# Shaping a minibinder against the Sm-like protein LSM36B

The surface covered by the binder on LSM36B, an Sm-like protein from Pentapetalae, ran from a helix near the start of the chain, across a loop bearing tyrosine and methionine, to a strand near the end. It offered nonpolar side chains to pack against and exposed backbone groups for hydrogen bonds.

The target sequence, possibly one domain of the protein: MSTAADKPSTTKTPADFLKSIRGRPVVVKLNSGVDYRGILACLDGYMNIAMEQTEEYVNGQLKNKYGDAFIRGNNVLYISTSKGTLAEGA

The starting design, a helical minibinder of 87 residues: SDEKAEEFEERIAEIFEDFAEEYSKLSDYGEKIKFVEDRYNFWKNQKEKVEKYLKENPDEEAEENLEGVNEILEFLEEFLEYLRENQ

All structures and outcomes here were computed, and none was checked by experiment. At each step a script mutated the best design so far, the incumbent, and the mutations were carried forward only if the variant ranked higher.

## 1. D59Y+F75H

Binder Asp59, in the loop before helix 4, lay against target Tyr78 and hydrogen-bonded to it, while Phe75 in helix 4 rested on target Pro14. Replacing both greatly reduced predicted binding, and the starting design stayed. The variant could not be placed reliably, so the cause was uncertain: tyrosine may have been too bulky for the loop, or histidine too polar for the proline ring.

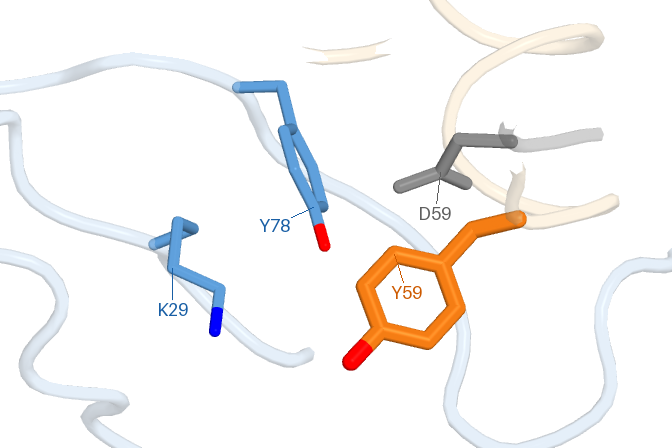
D59Y, with the old side chain in gray, the new one in orange, and target Lys29 and Tyr78 in blue. Dashes in these pictures mark polar contacts in a single prediction; a bond that most other predictions lack is treated as absent in the text.

## 2. F16Q+E71Q

Phe16, in the binder loop after helix 1, covered target Leu18, Asp44 and Gly45, and Glu71 in helix 4 touched target Lys12 and Pro14. With glutamine at both positions the design ranked lower. Its pose was uncertain, but a flexible amide would plausibly cover leucine and glycine less well than a flat ring.

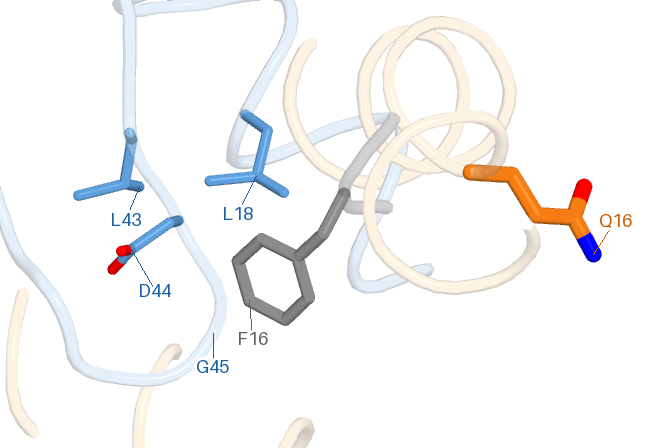
F16Q, overlaid on the earlier design's pose, beside target Leu18, Leu43, Asp44 and Gly45.

## 3. F16D+A62L

This step exchanged the same phenylalanine for aspartate and enlarged Ala62, which sat in binder helix 4 against target Tyr78. Predicted binding was reduced, and no dependable complex emerged. A carboxylate near target Asp44 could have been repelled, and leucine could have crowded the tyrosine.

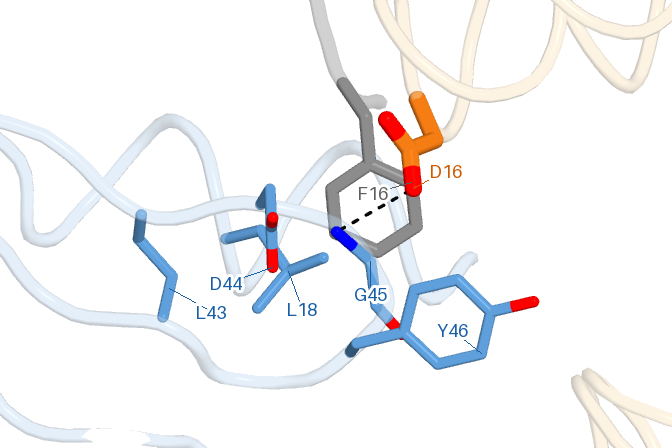
F16D with target Leu18, Leu43, Asp44, Gly45 and Tyr46.

## 4. E14N+A62G+E67D

Glu14 in binder helix 1 only grazed target Arg22. In helix 4, Ala62 met target Tyr78, and Glu67 had no consistent partner. The variant ranked lower, with its position on the target unresolved. Glycine removes a packing methyl group, and all three replacements favor a helix less than the originals, so the binder's own fold may have suffered.

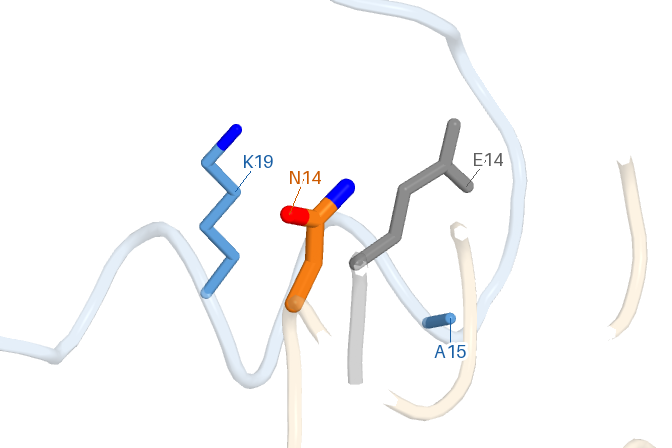
E14N near target Ala15 and Lys19.

## 5. I15M+V50I+G68F

Ile15 in binder helix 1 touched target Leu18 and hydrogen-bonded through its backbone to target Arg22. Val50 in helix 3 lay on target Leu77, and Gly68 in helix 4 scarcely reached target Phe17. Together the mutations improved predicted binding, and this variant became the incumbent.

Met15 kept the old contacts and extended to target Pro14 and Ala15, while Phe68 settled against target Phe17 and Leu18. Ile50 only brushed target Leu77. Fuller burial of the target helix's nonpolar face was the likely gain, though no single mutation could be credited.

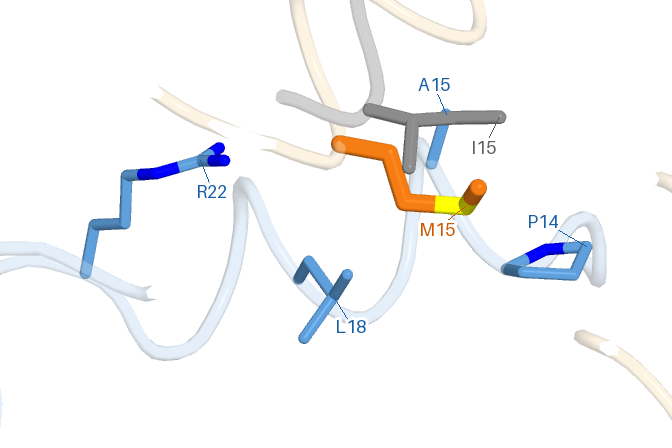
I15M with target Pro14, Ala15, Leu18 and Arg22.

## 6. Q46R+E61D

Gln46 in binder helix 3 leaned on target Met47 and hydrogen-bonded to the backbone of target Val76 and Leu77. Glu61 in helix 4 contacted target Tyr78 and Ser80, with a hydrogen bond to the serine. The pair of mutations ranked far lower.

Arg46 bonded to the backbone of target Gly73 and Val76, but neighboring binder Lys49 lost its hold on target Asn31 and the Asn74 backbone. Asp61 kept the packing without the hydrogen bond. The broad guanidinium group may have disturbed a tight polar network, although the shorter acid could also have contributed.

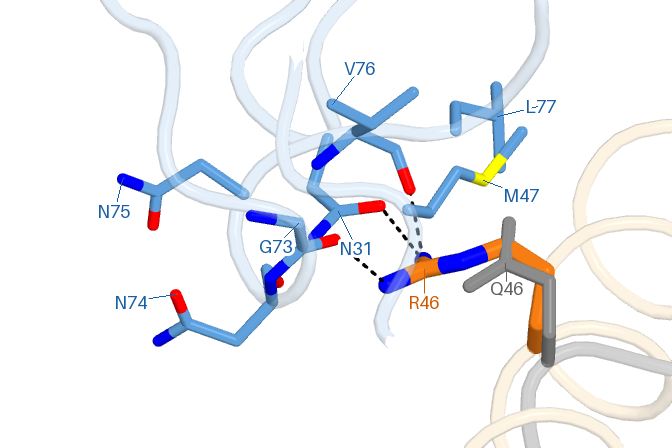
Q46R among target Asn31, Met47, Gly73, Asn74, Val76 and Leu77.

## 7. A62L+F68G

Both mutations fell in binder helix 4, where Ala62 faced target Tyr78 and Phe68 covered target Phe17 and Leu18. Predicted binding was sharply reduced, and the model found no reliable arrangement. Removing the ring presumably uncovered the target helix, while leucine again may have been too large at position 62.

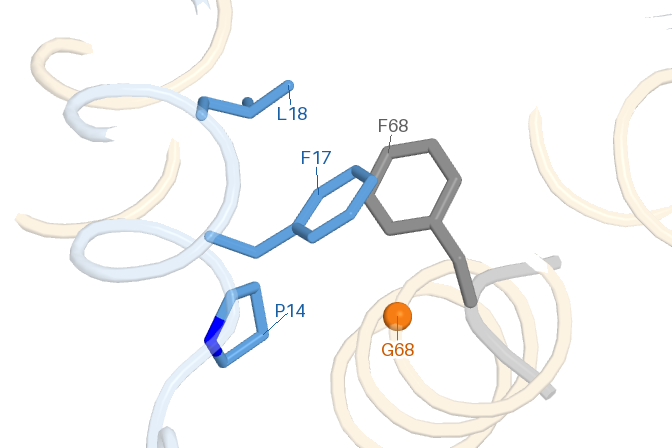
F68G opposite target Pro14, Phe17 and Leu18.

## 8. F16W+E17Y+E71K

In the incumbent, Phe16 lay along target Leu43, Asp44 and Gly45. Glu17 in binder helix 2 formed a salt bridge with target Arg22, touched target Cys42 and paired backbones with target Leu43. Binder Glu71 touched target Pro14. The triple mutant ranked lower.

Trp16 no longer reached target Leu43, and Tyr17 made no lasting contact. Those losses apparently outweighed a new hydrogen bond from Lys71 to the target Lys12 backbone and added packing of binder Trp43 on target Gly45.

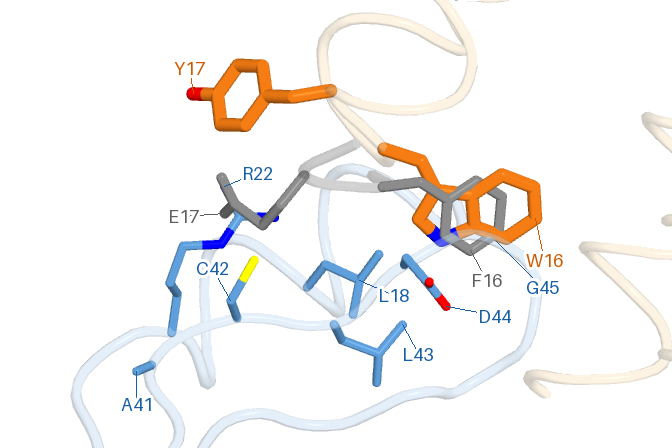
F16W+E17Y with target Leu18, Arg22, Cys42, Leu43, Asp44 and Gly45.

## 9. Q46K+K49Q

This step swapped an amide and an amine along binder helix 3. Gln46 had bonded to the backbone of target Val76 and Leu77, and Lys49 to target Asn31 and the backbone of target Asn74 and Val76. Predicted binding was improved, and both mutations were carried forward.

Lys46 lay on target Met47, as the glutamine had, and bonded to the backbone of target Gly73 and Val76, while Gln49 made only glancing contacts. Binder Phe16, Trp43 and Asn65 gained packing on target Leu18, Gly45 and Ile79, respectively, though binder Glu17 lost its salt bridge. A compact ammonium group may have suited these carbonyls better than arginine's guanidinium, perhaps helped by removal of the neighboring positive charge.

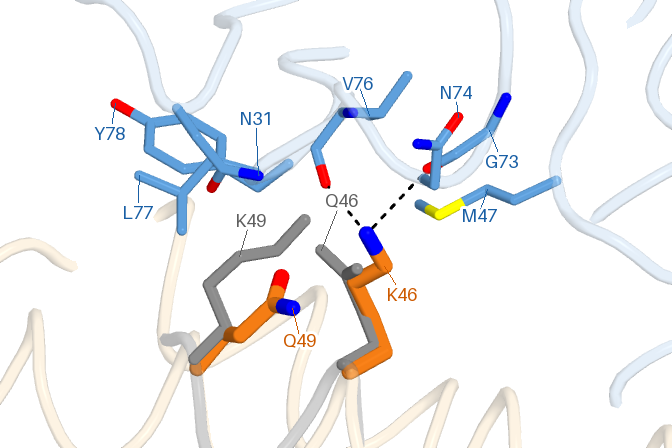
Q46K+K49Q beside target Asn31, Met47, Gly73, Asn74, Val76 and Leu77.

## 10. D38A+K46L

Asp38 in binder helix 3 just skimmed target Tyr46, whereas Lys46 engaged target Met47 and the Gly73 and Val76 backbone. The variant ranked far lower and had no trustworthy pose. A leucine side chain cannot donate hydrogen bonds, which seemed a likelier cause than trimming the peripheral aspartate.

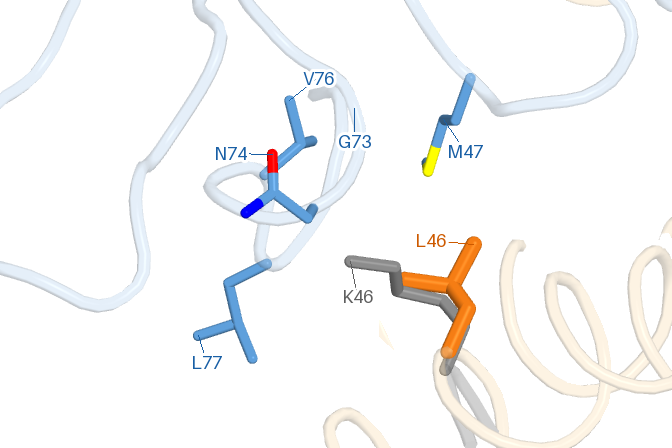
K46L, superposed on the earlier design's pose, with target Met47, Gly73, Asn74, Val76 and Leu77.

## 11. Q49K+F68G

Two binder positions returned to their starting residues. Gln49 had lightly touched target Asn31, Val76 and Leu77, and Phe68 had spanned target Pro14, Phe17 and Leu18. The result was a large reduction in predicted binding. Lys49 regained a bond to the target Asn74 backbone, but Gly68 held no stable contact. As in step 7, the missing ring was the probable cost, although neither step tested it alone.

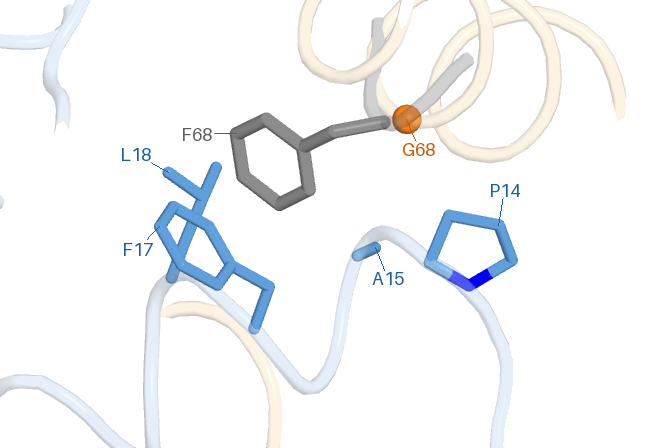
F68G with target Pro14, Ala15, Phe17 and Leu18.

## 12. W43H+Q49V

Trp43 in binder helix 3 covered target Gly45 and Met47 and hydrogen-bonded to the glycine's backbone, while Gln49 sat loosely near target Asn31. This design ranked much lower, and its docking was uncertain. Histidine probably could not match the indole's combination of reach and surface, and branched valine may have weakened the helix.

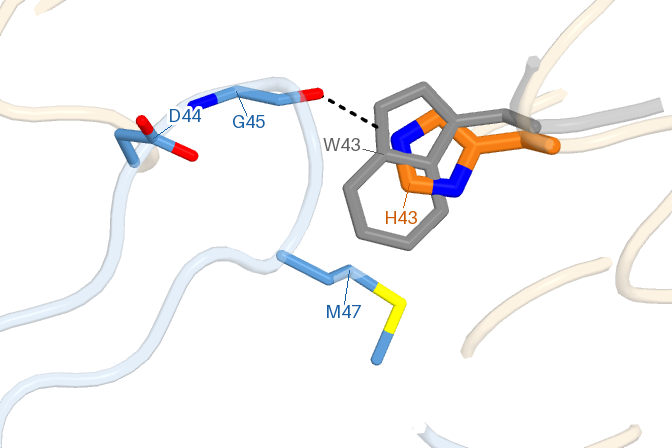
W43H next to target Asp44, Gly45 and Met47.

## 13. M15I+D18E

Binder Met15 rested on target Pro14 and Ala15, and Asp18 in binder helix 2 touched target Asp44 despite their like charges. Predicted binding was strongly reduced. Ile15 kept the same partners, but Glu18 drifted out of contact and binder Phe16 lost target Leu18. A local shift was possible, though these modest changes did not explain so large a drop.

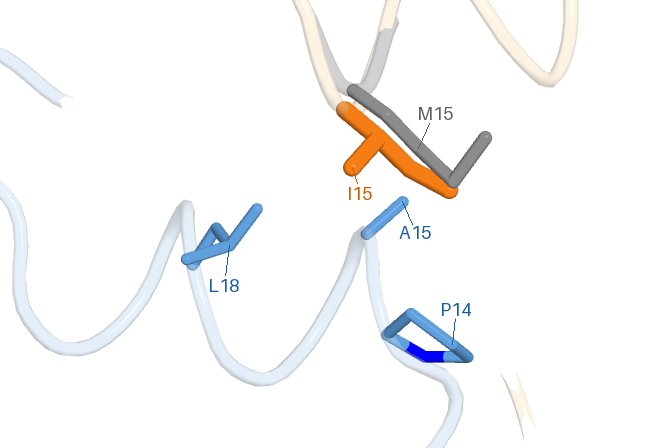
M15I against target Pro14, Ala15 and Leu18.

## 14. Q49E+E61L+A62M

Binder Gln49 lay at the fringe of target Asn31, Glu61 hydrogen-bonded to target Ser80, and Ala62 abutted target Tyr78. The variant ranked far below the incumbent, without a credible pose. Leucine could not have kept the serine bond, and methionine may have overfilled the alanine's space, but the added charge at 49 could not be ruled out.

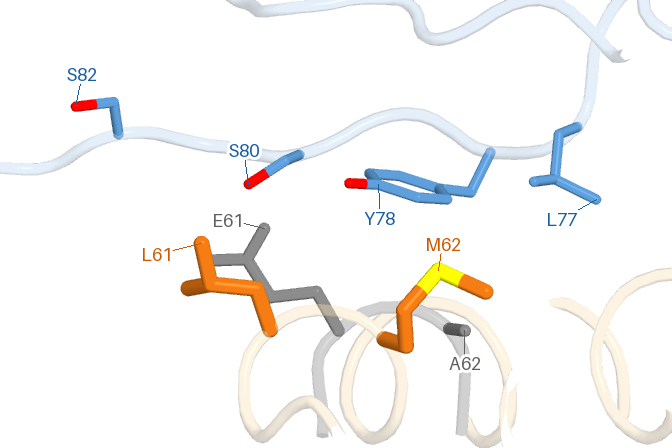
E61L+A62M along target Leu77, Tyr78, Ser80 and Ser82.

## 15. M15R+F16L

Binder Met15 covered target Pro14 and Ala15, and Phe16 bridged target Leu18 and the Leu43 to Gly45 stretch. Changing them together greatly reduced predicted binding and left the complex ill defined. Arginine likely brought charge onto a nonpolar patch, and leucine lacked the ring's broad face.

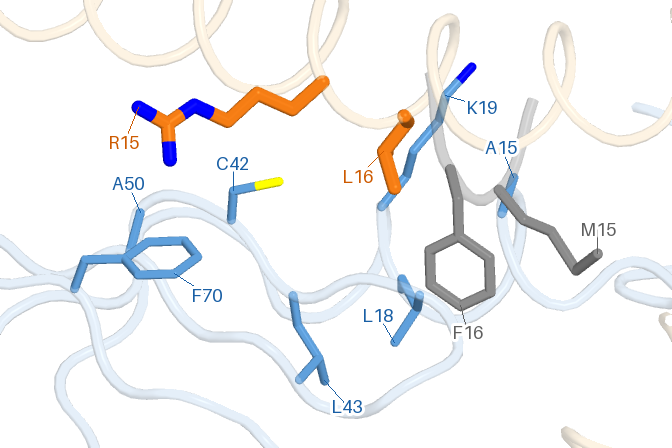
M15R+F16L with target Ala15, Leu18, Lys19, Cys42 and Leu43.

## 16. F16S+E61F+I72L

Here the mutations fell on binder Phe16, over target Leu18 and Leu43 to Gly45; Glu61, bonded to target Ser80; and Ile72 in helix 4, against target Pro14. The design ranked far lower. Ser16 hardly reached the target, Phe61 lay on target Tyr78 and Ser80 without a hydrogen bond, and Leu72 kept the proline contact. Lost packing at 16 and lost polarity at 61 were both plausible causes.

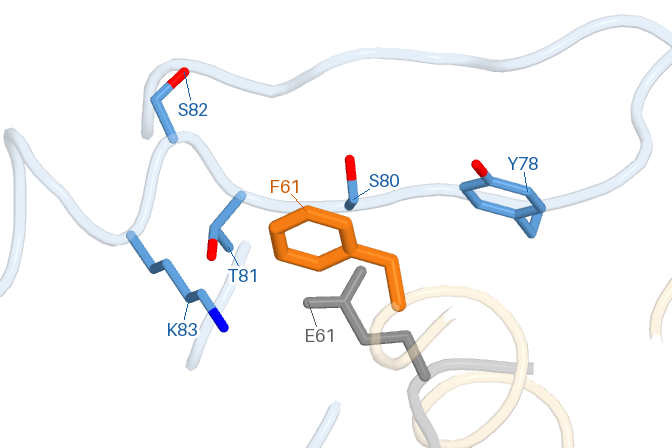
E61F beside target Tyr78, Ser80, Thr81, Ser82 and Lys83.

## 17. Y53V+E61Q+I72D

Tyr53 in binder helix 3 lay across target Leu77 and Tyr78, Glu61 engaged target Ser80, and Ile72 met target Pro14. Predicted binding was reduced by a wide margin, and the binder had no well-defined placement. Valine was probably too short to cover the strand, and aspartate would be costly to bury against proline.

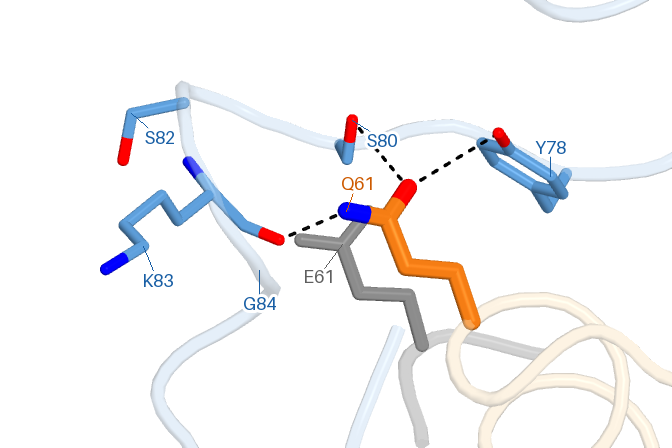
E61Q near target Tyr78, Ser80, Ser82 and Lys83.

## 18. Y29D+E61D

Tyr29 in binder helix 3 had no regular contact with the target, while Glu61 touched and hydrogen-bonded to target Ser80. This variant ranked higher and became the incumbent.

Asp29 stayed off the interface. Asp61 packed against target Tyr78 and Ser80, hydrogen-bonded to target Ser80 and Ser82, and formed a salt bridge with target Lys83. That network offered a likely explanation, though an indirect effect of Y29D remained possible. E61D had formed no such network alongside Q46R in step 6, so its value seemed to depend on the rest of the binder.

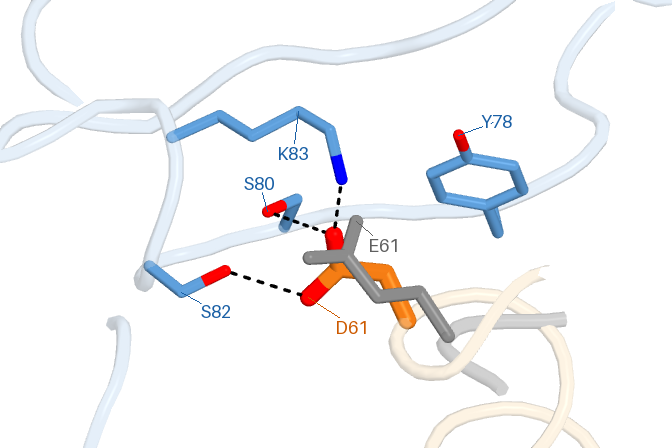
E61D with target Tyr78, Ser80, Ser82 and Lys83.

## The final design and what the target favored

The best design came from step 18 and carried I15M+Y29D+Q46K+K49Q+V50I+E61D+G68F. It ranked far higher than the start, and its interface was predicted with confidence.

Its sequence: SDEKAEEFEERIAEMFEDFAEEYSKLSDDGEKIKFVEDRYNFWKNKKEQIEKYLKENPDEDAEENLEFVNEILEFLEEFLEYLRENQ

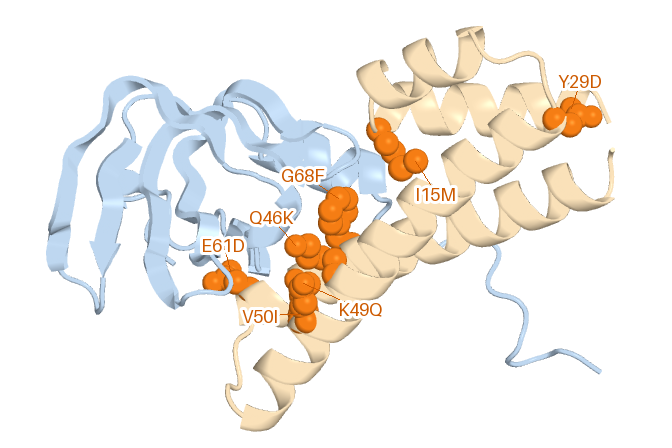
The whole final complex, with the target pale blue, the binder pale orange, and side chains that differ from the start as orange spheres.

Over the target helix, from Pro14 to Leu18, the predictions favored generous nonpolar cover from binder Met15, Phe68 and Ile72, with Phe16 extending it toward target Gly45. Around target Gly45, Tyr46 and Met47, the best design kept the aromatic binder residues Phe42, which was never varied, and Trp43. Beside them, the backbone of target Gly73 and Val76 favored a hydrogen-bond donor at binder position 46, best supplied by lysine with glutamine at 49.

Along the target strand, the preferred arrangement surrounded Tyr78 with binder Tyr53, Asp59 and a small Ala62. It also held the target Ile79 backbone with binder Asn65, and offered a short acid at 61 to target Ser80, Ser82 and Lys83.

Because mutations always came in groups, these preferences were inferences. Within that limit, the predictions argued against replacing binder Phe16, stripping the ring from 68, shrinking Trp43 or Tyr53, resizing Ala62, putting nonpolar side chains at 46 or 61, and placing charge at 15 or 72.